The starting design is a 67-residue minibinder that lays two helices against a largely helical surface of its target, a DUF1311 domain-containing protein from Pseudomonas. All structures and effects on binding described here come from computation, not experiment.

Target: MKRIVGITLCLVAAYFVQAEHKLRVMNLGDDPPPSAGSIERGKQYVAAQDEVAKIKPEEAREFLKRLNETVEHGQTLALTGAMNNQQASEQALALKRLQDESDRYGALFTPYAKCRTAAIDAASSWQGMILKDARRYSENYAAYQVAARQCANAAD

Starting design: SREEREVREYGEALQSISYYFRALAAENGSLSPEEEALARKLLPKAWKEYEEALERAIEAERRRRRQ

Structure prediction before any mutation:
């Protein structure tokens, strides 16, 4: 079997070097001082831990139910072939409102972060539908399904 | 790609959290017991999620290469 040299090995090695560098910043005290903006973002991630802990699983489950129902409505509109521009815009707005609502749960490294990811992916999928971008639609719809399952598991 | 964006996002978030705790310790001489407990819970979780994002990105790159 011929050895694959060049690009594949270089890309894998580059990923490992980048990952090790970022990990060393956490574990090594010798790195350059972080920016004020980086420290403020870190404060916000930490603060989100306390705020998300106050969210009851029932609340996350109800959000996910509304998200899934909205996505299902959009699938029905698309499949009937009768969607007009107003229906498409109303659907996009409904998904945007759910995405905005998800911001209260969705900080990285919190239990319900995947609920926000699901909302983002659902909205992106619908934009692909409107723009007739089949790749954007299908990739984001698949990502939505995965994230929604992860959100459901976290809210269980 | 989507996976590369996730690695960048998780890595930058992990770094920001680490810098925040370092800044707190430097300013106050130490972390409070509550701050230290949170750091001991949050940093390992953030690290694990970053590693998982990296593994997804490596696997996605391998799929693109295999064709």
């Amino acid at each position: 079997m011929k050895r694959i040299v060049g690009i594949t090995l270089c890309l894998v090695a580059a990923y490992f070097v980048q990952a090790e560098h970022k990990l060393r910043v956490m574990n090594l005290g010798d790195d350059p001082p972080p920016s004020a903006g980086s420290i403020e973002r870190g404060k916000q991630y930490v603060a989100a831990q306390d705020e998300v802990a106050k969210i009851k699983p029932e609340e996350a489950r109800e959000f996910l139910k509304r998200l899934n129902e909205t996505v299902e409505h959009g699938q029905t509109l698309a499949l009937t072939g009768a969607m007009n521009n107003q229906q498409a815009s109303e659907q996009a707005l409904a998904l945007k409102r759910l995405q905005d609502e998800s911001d209260r749960y969705g900080a990285l490294f919190t239990p319900y972060a995947k609920c926000r990811t699901a909302a983002i992916d659902a909205a992106s999928s619908w934009q692909g539908m409107i723009l007739k971008d089949a790749r954007r639609y299908s990739e984001n719809y698949a990502a939505y399904q995965v994230a929604a399952r992860q959100c459901a598991n976290a809210a269980d | 790609s989507r996976e590369e964006r996730e690695v960048r996002e998780y890595g930058e978030a992990l770094q920001s959290i680490s810098y925040y705790f370092r800044a707190l310790a430097a300013e106050n001489g130490s972390l409070s017991p509550e701050e230290e407990a949170l750091a001991r819970k949050l940093l390992p979780k953030a690290w694990k999620e970053y590693e998982e994002a990296l593994e997804r990105a490596i696997e996605a790159e391998r799929r693109r290469r295999r064709q």

The binder's Tyr10, Ala13, Ile17, Lys45, Ala46 and Glu49 gather around Phe109, in a target loop. Its Tyr20, Phe21, Leu38 and Leu42 meet a target helix at Val46, while its Arg2 forms a salt bridge with target Asp121. Each variant changes the binder and is compared with the reference, the best design so far.

K45A/E61D changes Lys45, which packs against target Phe109 and hydrogen-bonds to its backbone, and Glu61, which has no lasting target contact. Predicted affinity is essentially unchanged, and the starting design remains the reference. Neither new residue engages the target, so the lysine's contacts appear dispensable here.

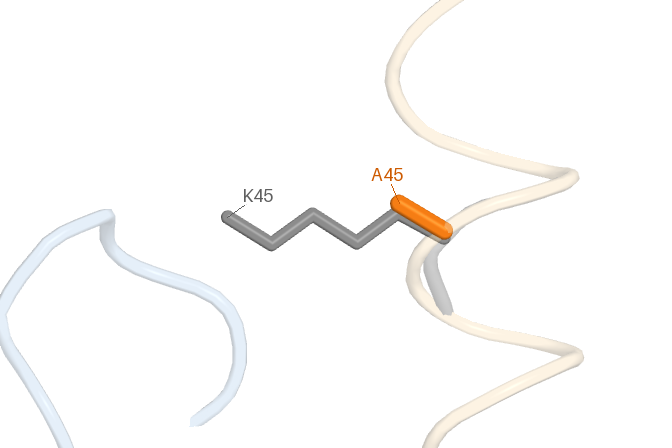
K45A, with the old binder overlaid on the new pose and no target residue near enough to draw; close-ups show old side chains in gray, new ones in orange and target residues in blue. Throughout, dashed lines are the polar contacts of just the one model drawn; the text counts only contacts that most of the models share.

L38F/W47R replaces Leu38, which rests on target Val46, and Trp47, which makes no steady contact. This variant is a better predicted binder and becomes the reference. In a shifted pose, Phe38 reaches the target's Val46 and Gln49, Arg47 hydrogen-bonds to the backbone of target Lys22, and binder Arg2 gains a hydrogen bond to target Asn140. The larger ring may cover the helix better, but either change could be responsible.

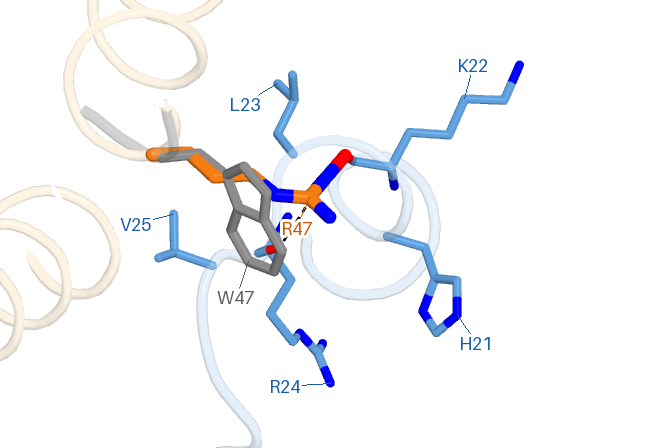
W47R beside target His21 to Val25, with the old binder overlaid on the new pose.

L14Y/S18M alters two first-helix residues: Leu14 grazes target Phe109, and Ser18 has no steady partner. The predicted effect is positive, and both changes are carried forward. Tyr14 still only grazes Phe109, and Met18 brushes target Leu23. Such faint contacts do not explain the gain.

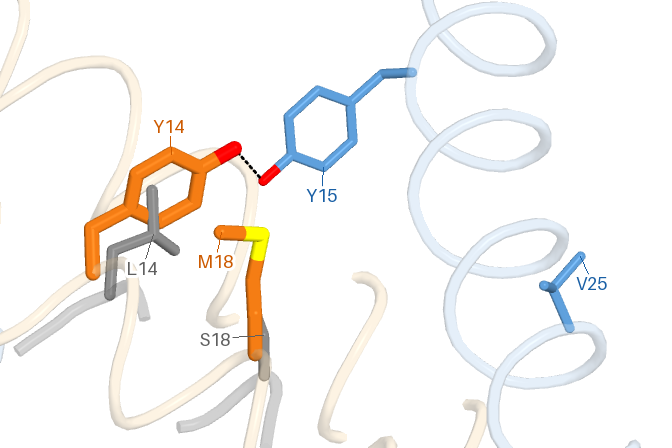
L14Y and S18M with target Tyr15 and Val25.

Y14F/A26S removes the hydroxyl from Tyr14, at the fringe of target Phe109, and adds one to Ala26, which lacks a target contact. The variant comes out far behind in the prediction and is dropped. Phe14 packs on the target's Leu23 and Met26, while binder Ser16 loses a hydrogen bond to target Ser38 and binder Leu42 leaves target Val46. The new packing may draw the binder away from its main site.

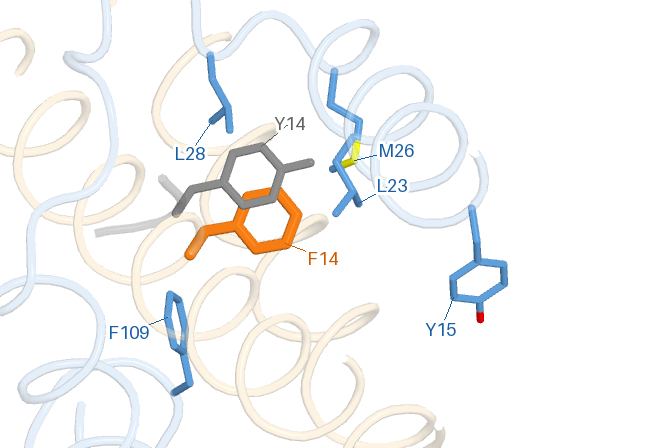
Y14F with target Tyr15, Leu23, Met26, Leu28 and Phe109.

L43P/R47K changes two second-helix residues, Leu43, which lies against target Tyr15, and Arg47, which just reaches target Gln18. Predicted affinity decreases, so the reference stands. Both contacts disappear as the pose moves. Proline, lacking a backbone amide hydrogen, may also distort the helix.

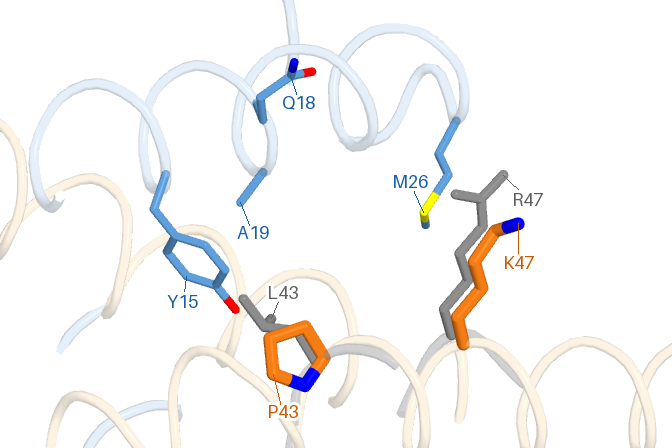
L43P and R47K with target Tyr15, Gln18, Ala19 and Met26.

In A13G/Y19D, the outgoing Ala13 packs on the target's Tyr45 and Phe109, and Tyr19 on its Pro34. The pair is expected to help binding and enters the reference. Gly13 keeps only a light touch on both rings. Asp19 retains Pro34 and hydrogen-bonds to target Ser38, which binder Ser16 now packs against instead of bonding to. A short carboxylate plausibly suits this polar spot at the start of the target helix, although neither change is tested alone.

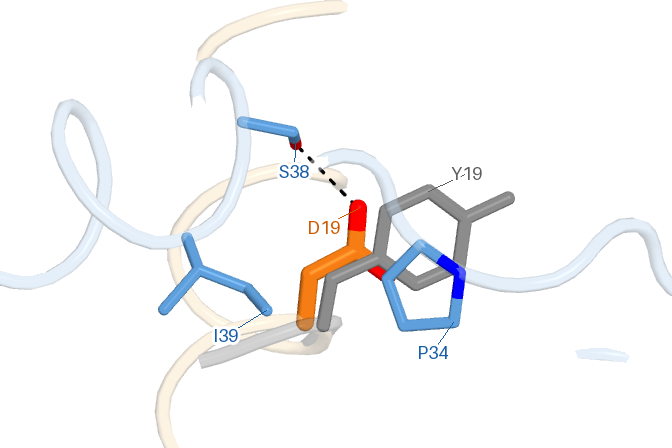
Y19D with target Pro34, Ser38 and Ile39.

R2A/F21Y changes Arg2, partner of the target's Asp121 and Asn140, and Phe21, which sits on its Val46. The result is a poorer predicted binder, which is set aside. Tyr21 keeps Val46, but Ala2 reaches nothing. A new salt bridge from binder Glu6 to target Lys114 apparently fails to compensate, making the lost arginine a likely cause.

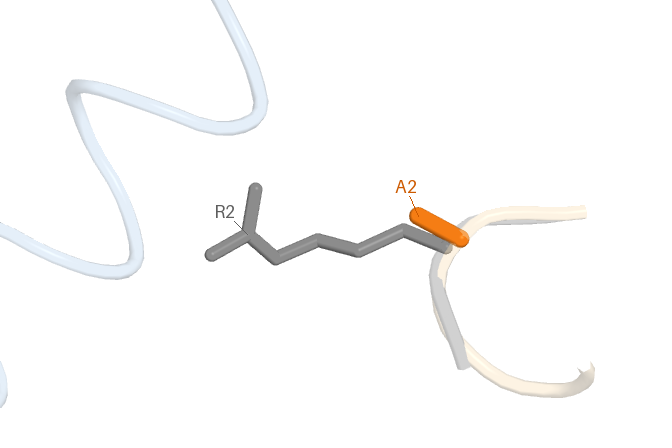
R2A, with the old binder overlaid on the new pose and no target residue close enough to show.

R2E/F38A reverses the charge of that same arginine and trims Phe38, which now spans the target's Val46, Gln49 and Asp50. The predicted effect is negative, and neither change is kept. Both positions lose hold of the target. Glutamate cannot form a salt bridge with Asp121, and alanine is probably too short to reach the helix; their shares of the loss are unknown.

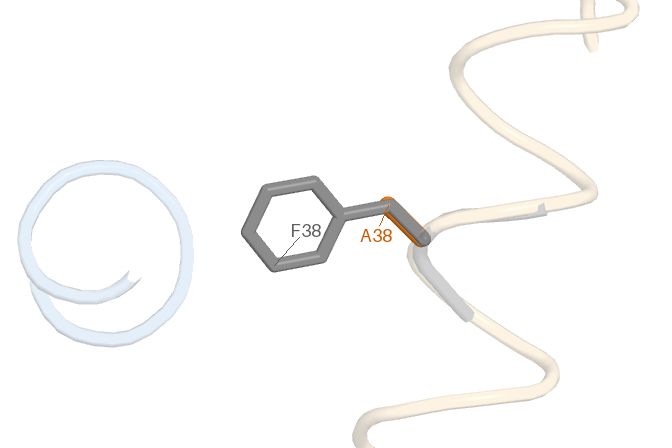
F38A, with the old binder overlaid on the new pose and no target residue within drawing range.

E36Q/E49H replaces two glutamates: Glu36 has no steady target contact, and Glu49 flanks target Phe109. Predicted affinity decreases sharply, leaving the reference in place. His49 still meets Phe109, but binder Lys45 lets go of it, and binder Phe38 leaves target Asp50. Since Lys45 seemed dispensable earlier, these losses may just reflect a less favorable pose. Glu49, a helical turn from Lys45, might help organize this edge.

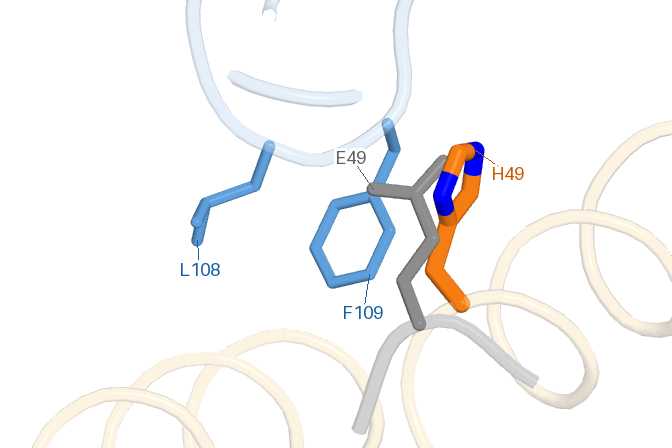
E49H with target Leu108 and Phe109.

Y20N/L43I changes Tyr20, which lies across the target's Gly42, Lys43 and Val46, and Leu43, which has no lasting contact in the current reference. The variant is a much poorer predicted binder and is discarded. No reliable pose emerges. Glycine leaves room on a helix surface for a flat ring, and the small, polar asparagine probably cannot fill it.

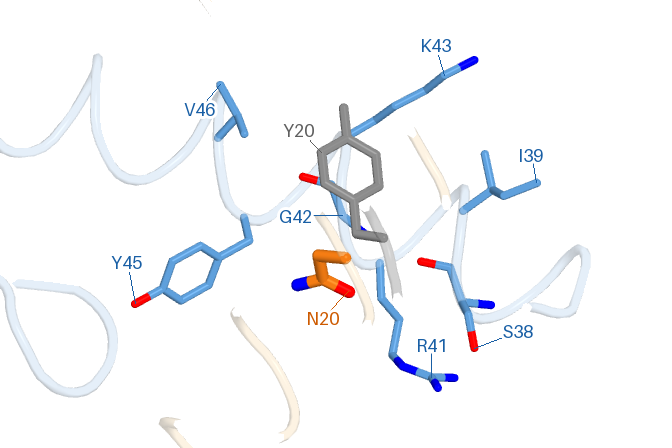
Y20N with the target helix around Gly42, Lys43 and Val46.

V7D/S16Y replaces Val7, which has no steady target partner, and Ser16, which sits against the target's Ser38 and Arg41. This pair is expected to hurt binding badly and is not retained. Tyr16 adds packing on target Tyr45 and a hydrogen bond to Arg41, yet the binder shifts, its Phe38 losing target Asp50 and its Lys45 no longer packing on target Phe109. The bulky ring may wedge the partners apart, or Asp7 may weaken the binder's helix.

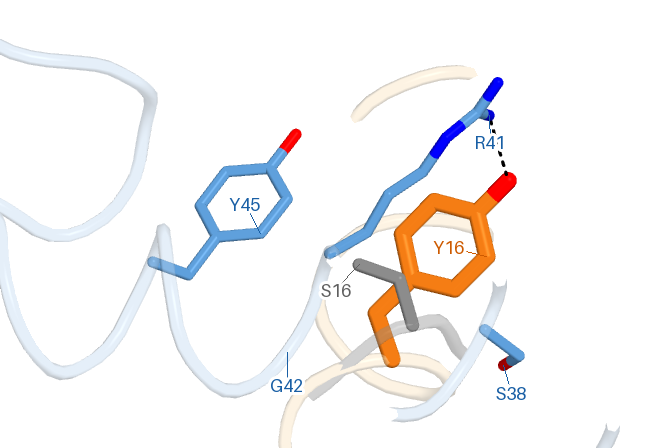
S16Y with target Ser38, Arg41, Gly42 and Tyr45.

Y20K/L31A changes the tyrosine over target Gly42 together with Leu31, a binder loop residue with no steady target contact. The predicted effect is strongly negative, and the reference holds. Again, the binder cannot be placed with confidence. Lysine lacks the flat face and would bring positive charge near target Lys43. Both replacements of Tyr20 fare alike, suggesting that the ring matters, though each has a companion change.

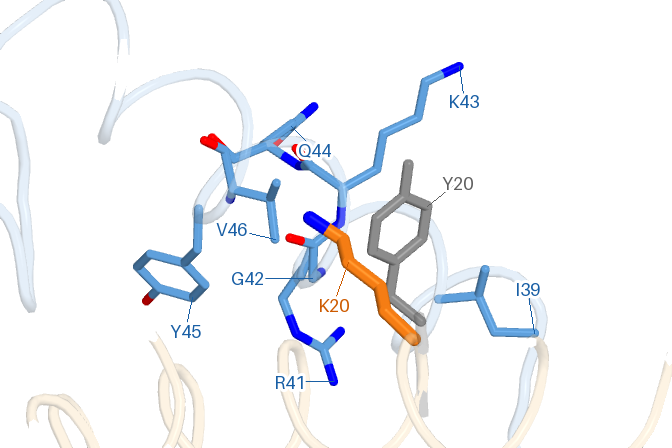
Y20K overlaid on the earlier design's pose, with target residues including Gly42, Lys43 and Val46.

A39I/A46G enlarges Ala39, which makes no steady contact, and removes the methyl group with which Ala46 meets target Phe109. In the prediction the variant falls far behind, and it is abandoned. Gly46 scarcely reaches the ring, Ile39 picks up target Leu23, and binder Leu42 slips off target Val46. Despite new hydrogen bonds from binder Ser16, the altered pose seems a worse fit, perhaps because glycine leaves a gap and loosens the helix.

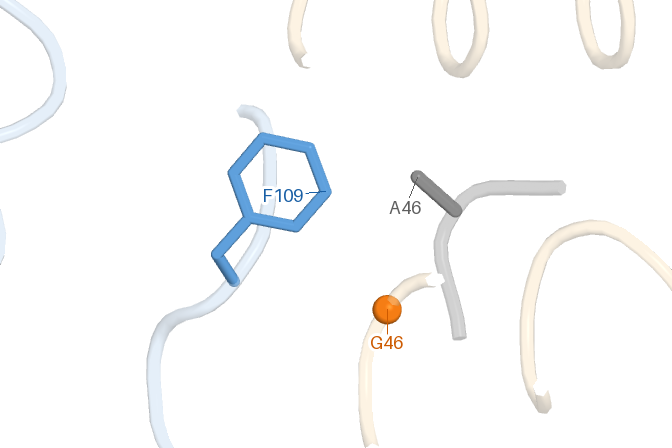
A46G with target Phe109.

A39E/A46K puts charges at the same two alanines, of which only Ala46 touches the target. Predicted affinity decreases steeply, and the changes are rejected. The model finds no dependable pose. A long, charged lysine probably cannot fit against target Phe109. Together with the glycine variant, this suggests a space sized for alanine, although position 39 changes in both.

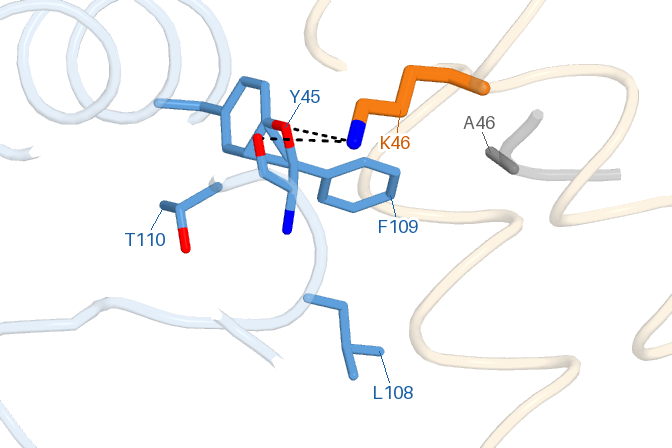
A46K with target Tyr45, Leu108, Phe109 and Thr110.

E35F/K45L replaces Glu35, which lacks a target partner, and Lys45, which packs on target Phe109 and bonds to its backbone. The pair is expected to hurt binding and is left out. Leu45 keeps the packing without the hydrogen bond, and Phe35 finds no contact. Alanine lost that bond without a predicted cost in the starting design, so the cause may instead be Phe35, leucine's shape or the shifted pose.

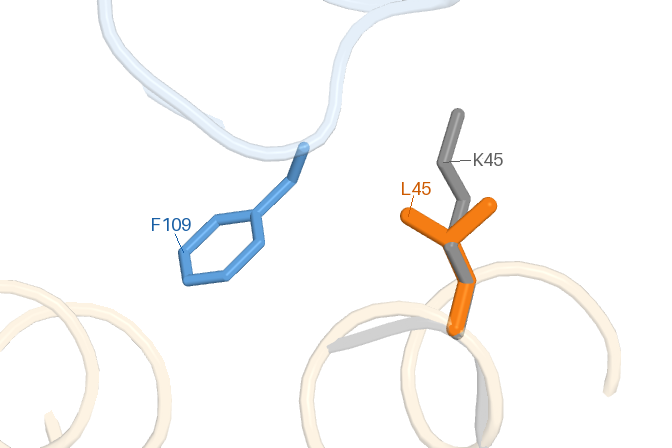
K45L with target Phe109, the old binder overlaid on the new pose.

M18W/F38R changes Met18, now without a steady target contact, and Phe38, which covers the target's Val46, Gln49 and Asp50. This variant comes out behind in the prediction and is not adopted. Trp18 engages nothing, while Arg38 forms a salt bridge with Asp50 and a hydrogen bond to the Val46 backbone. Exposed polar bonds compete with water and may be worth less than the ring's packing.

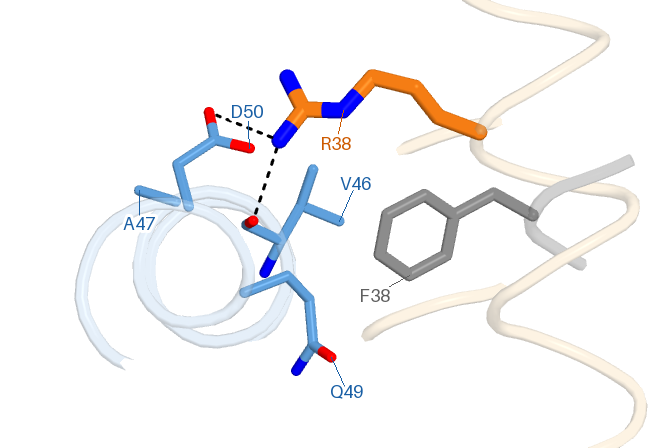
F38R with target Val46, Ala47, Gln49 and Asp50.

The best design overall carries A13G/L14Y/S18M/Y19D/L38F/W47R. It is a far better predicted binder than the starting design, and its interface is modelled with confidence.

Final design: SREEREVREYGEGYQSIMDYFRALAAENGSLSPEEEAFARKLLPKARKEYEEALERAIEAERRRRRQ

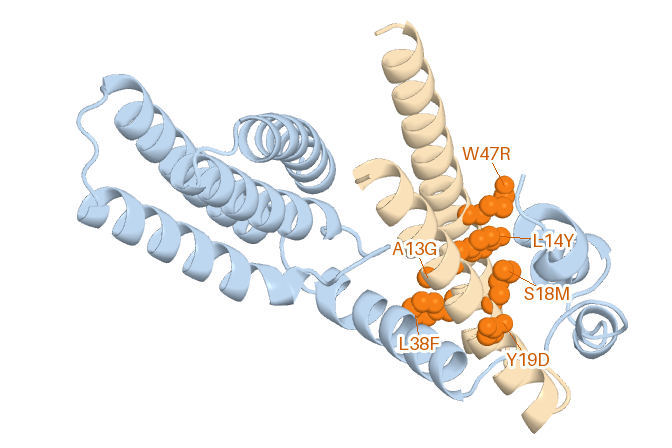
The final complex, with the target in pale blue, the binder in pale orange and side chains that differ from the start as orange spheres.

The predictions favor close packing on two target features, though paired changes make each position's role an inference. Along the target helix bearing Gly42 and Val46, they favor aromatic rings at binder positions 20 and 38, supported by Phe21 and Leu42. Around target Phe109, they favor a compact alanine at binder position 46 and glutamate at 49, alongside Tyr10 and Ile17. At the edges, the preferred binder residues are a small serine at 16, aspartate at 19 for target Ser38, and arginine at 2 for target Asp121. Tyr14, Met18 and Arg47 arrive with predicted gains but hold no steady target contact in the final model.

The predictions disfavor removing the ring at binder position 20 or 38, losing Arg2, adding bulk at 16, placing glycine or lysine at 46, and putting proline at 43. Extra contacts are no guarantee of higher predicted affinity, particularly when they come at the expense of packing on target Val46 or Phe109.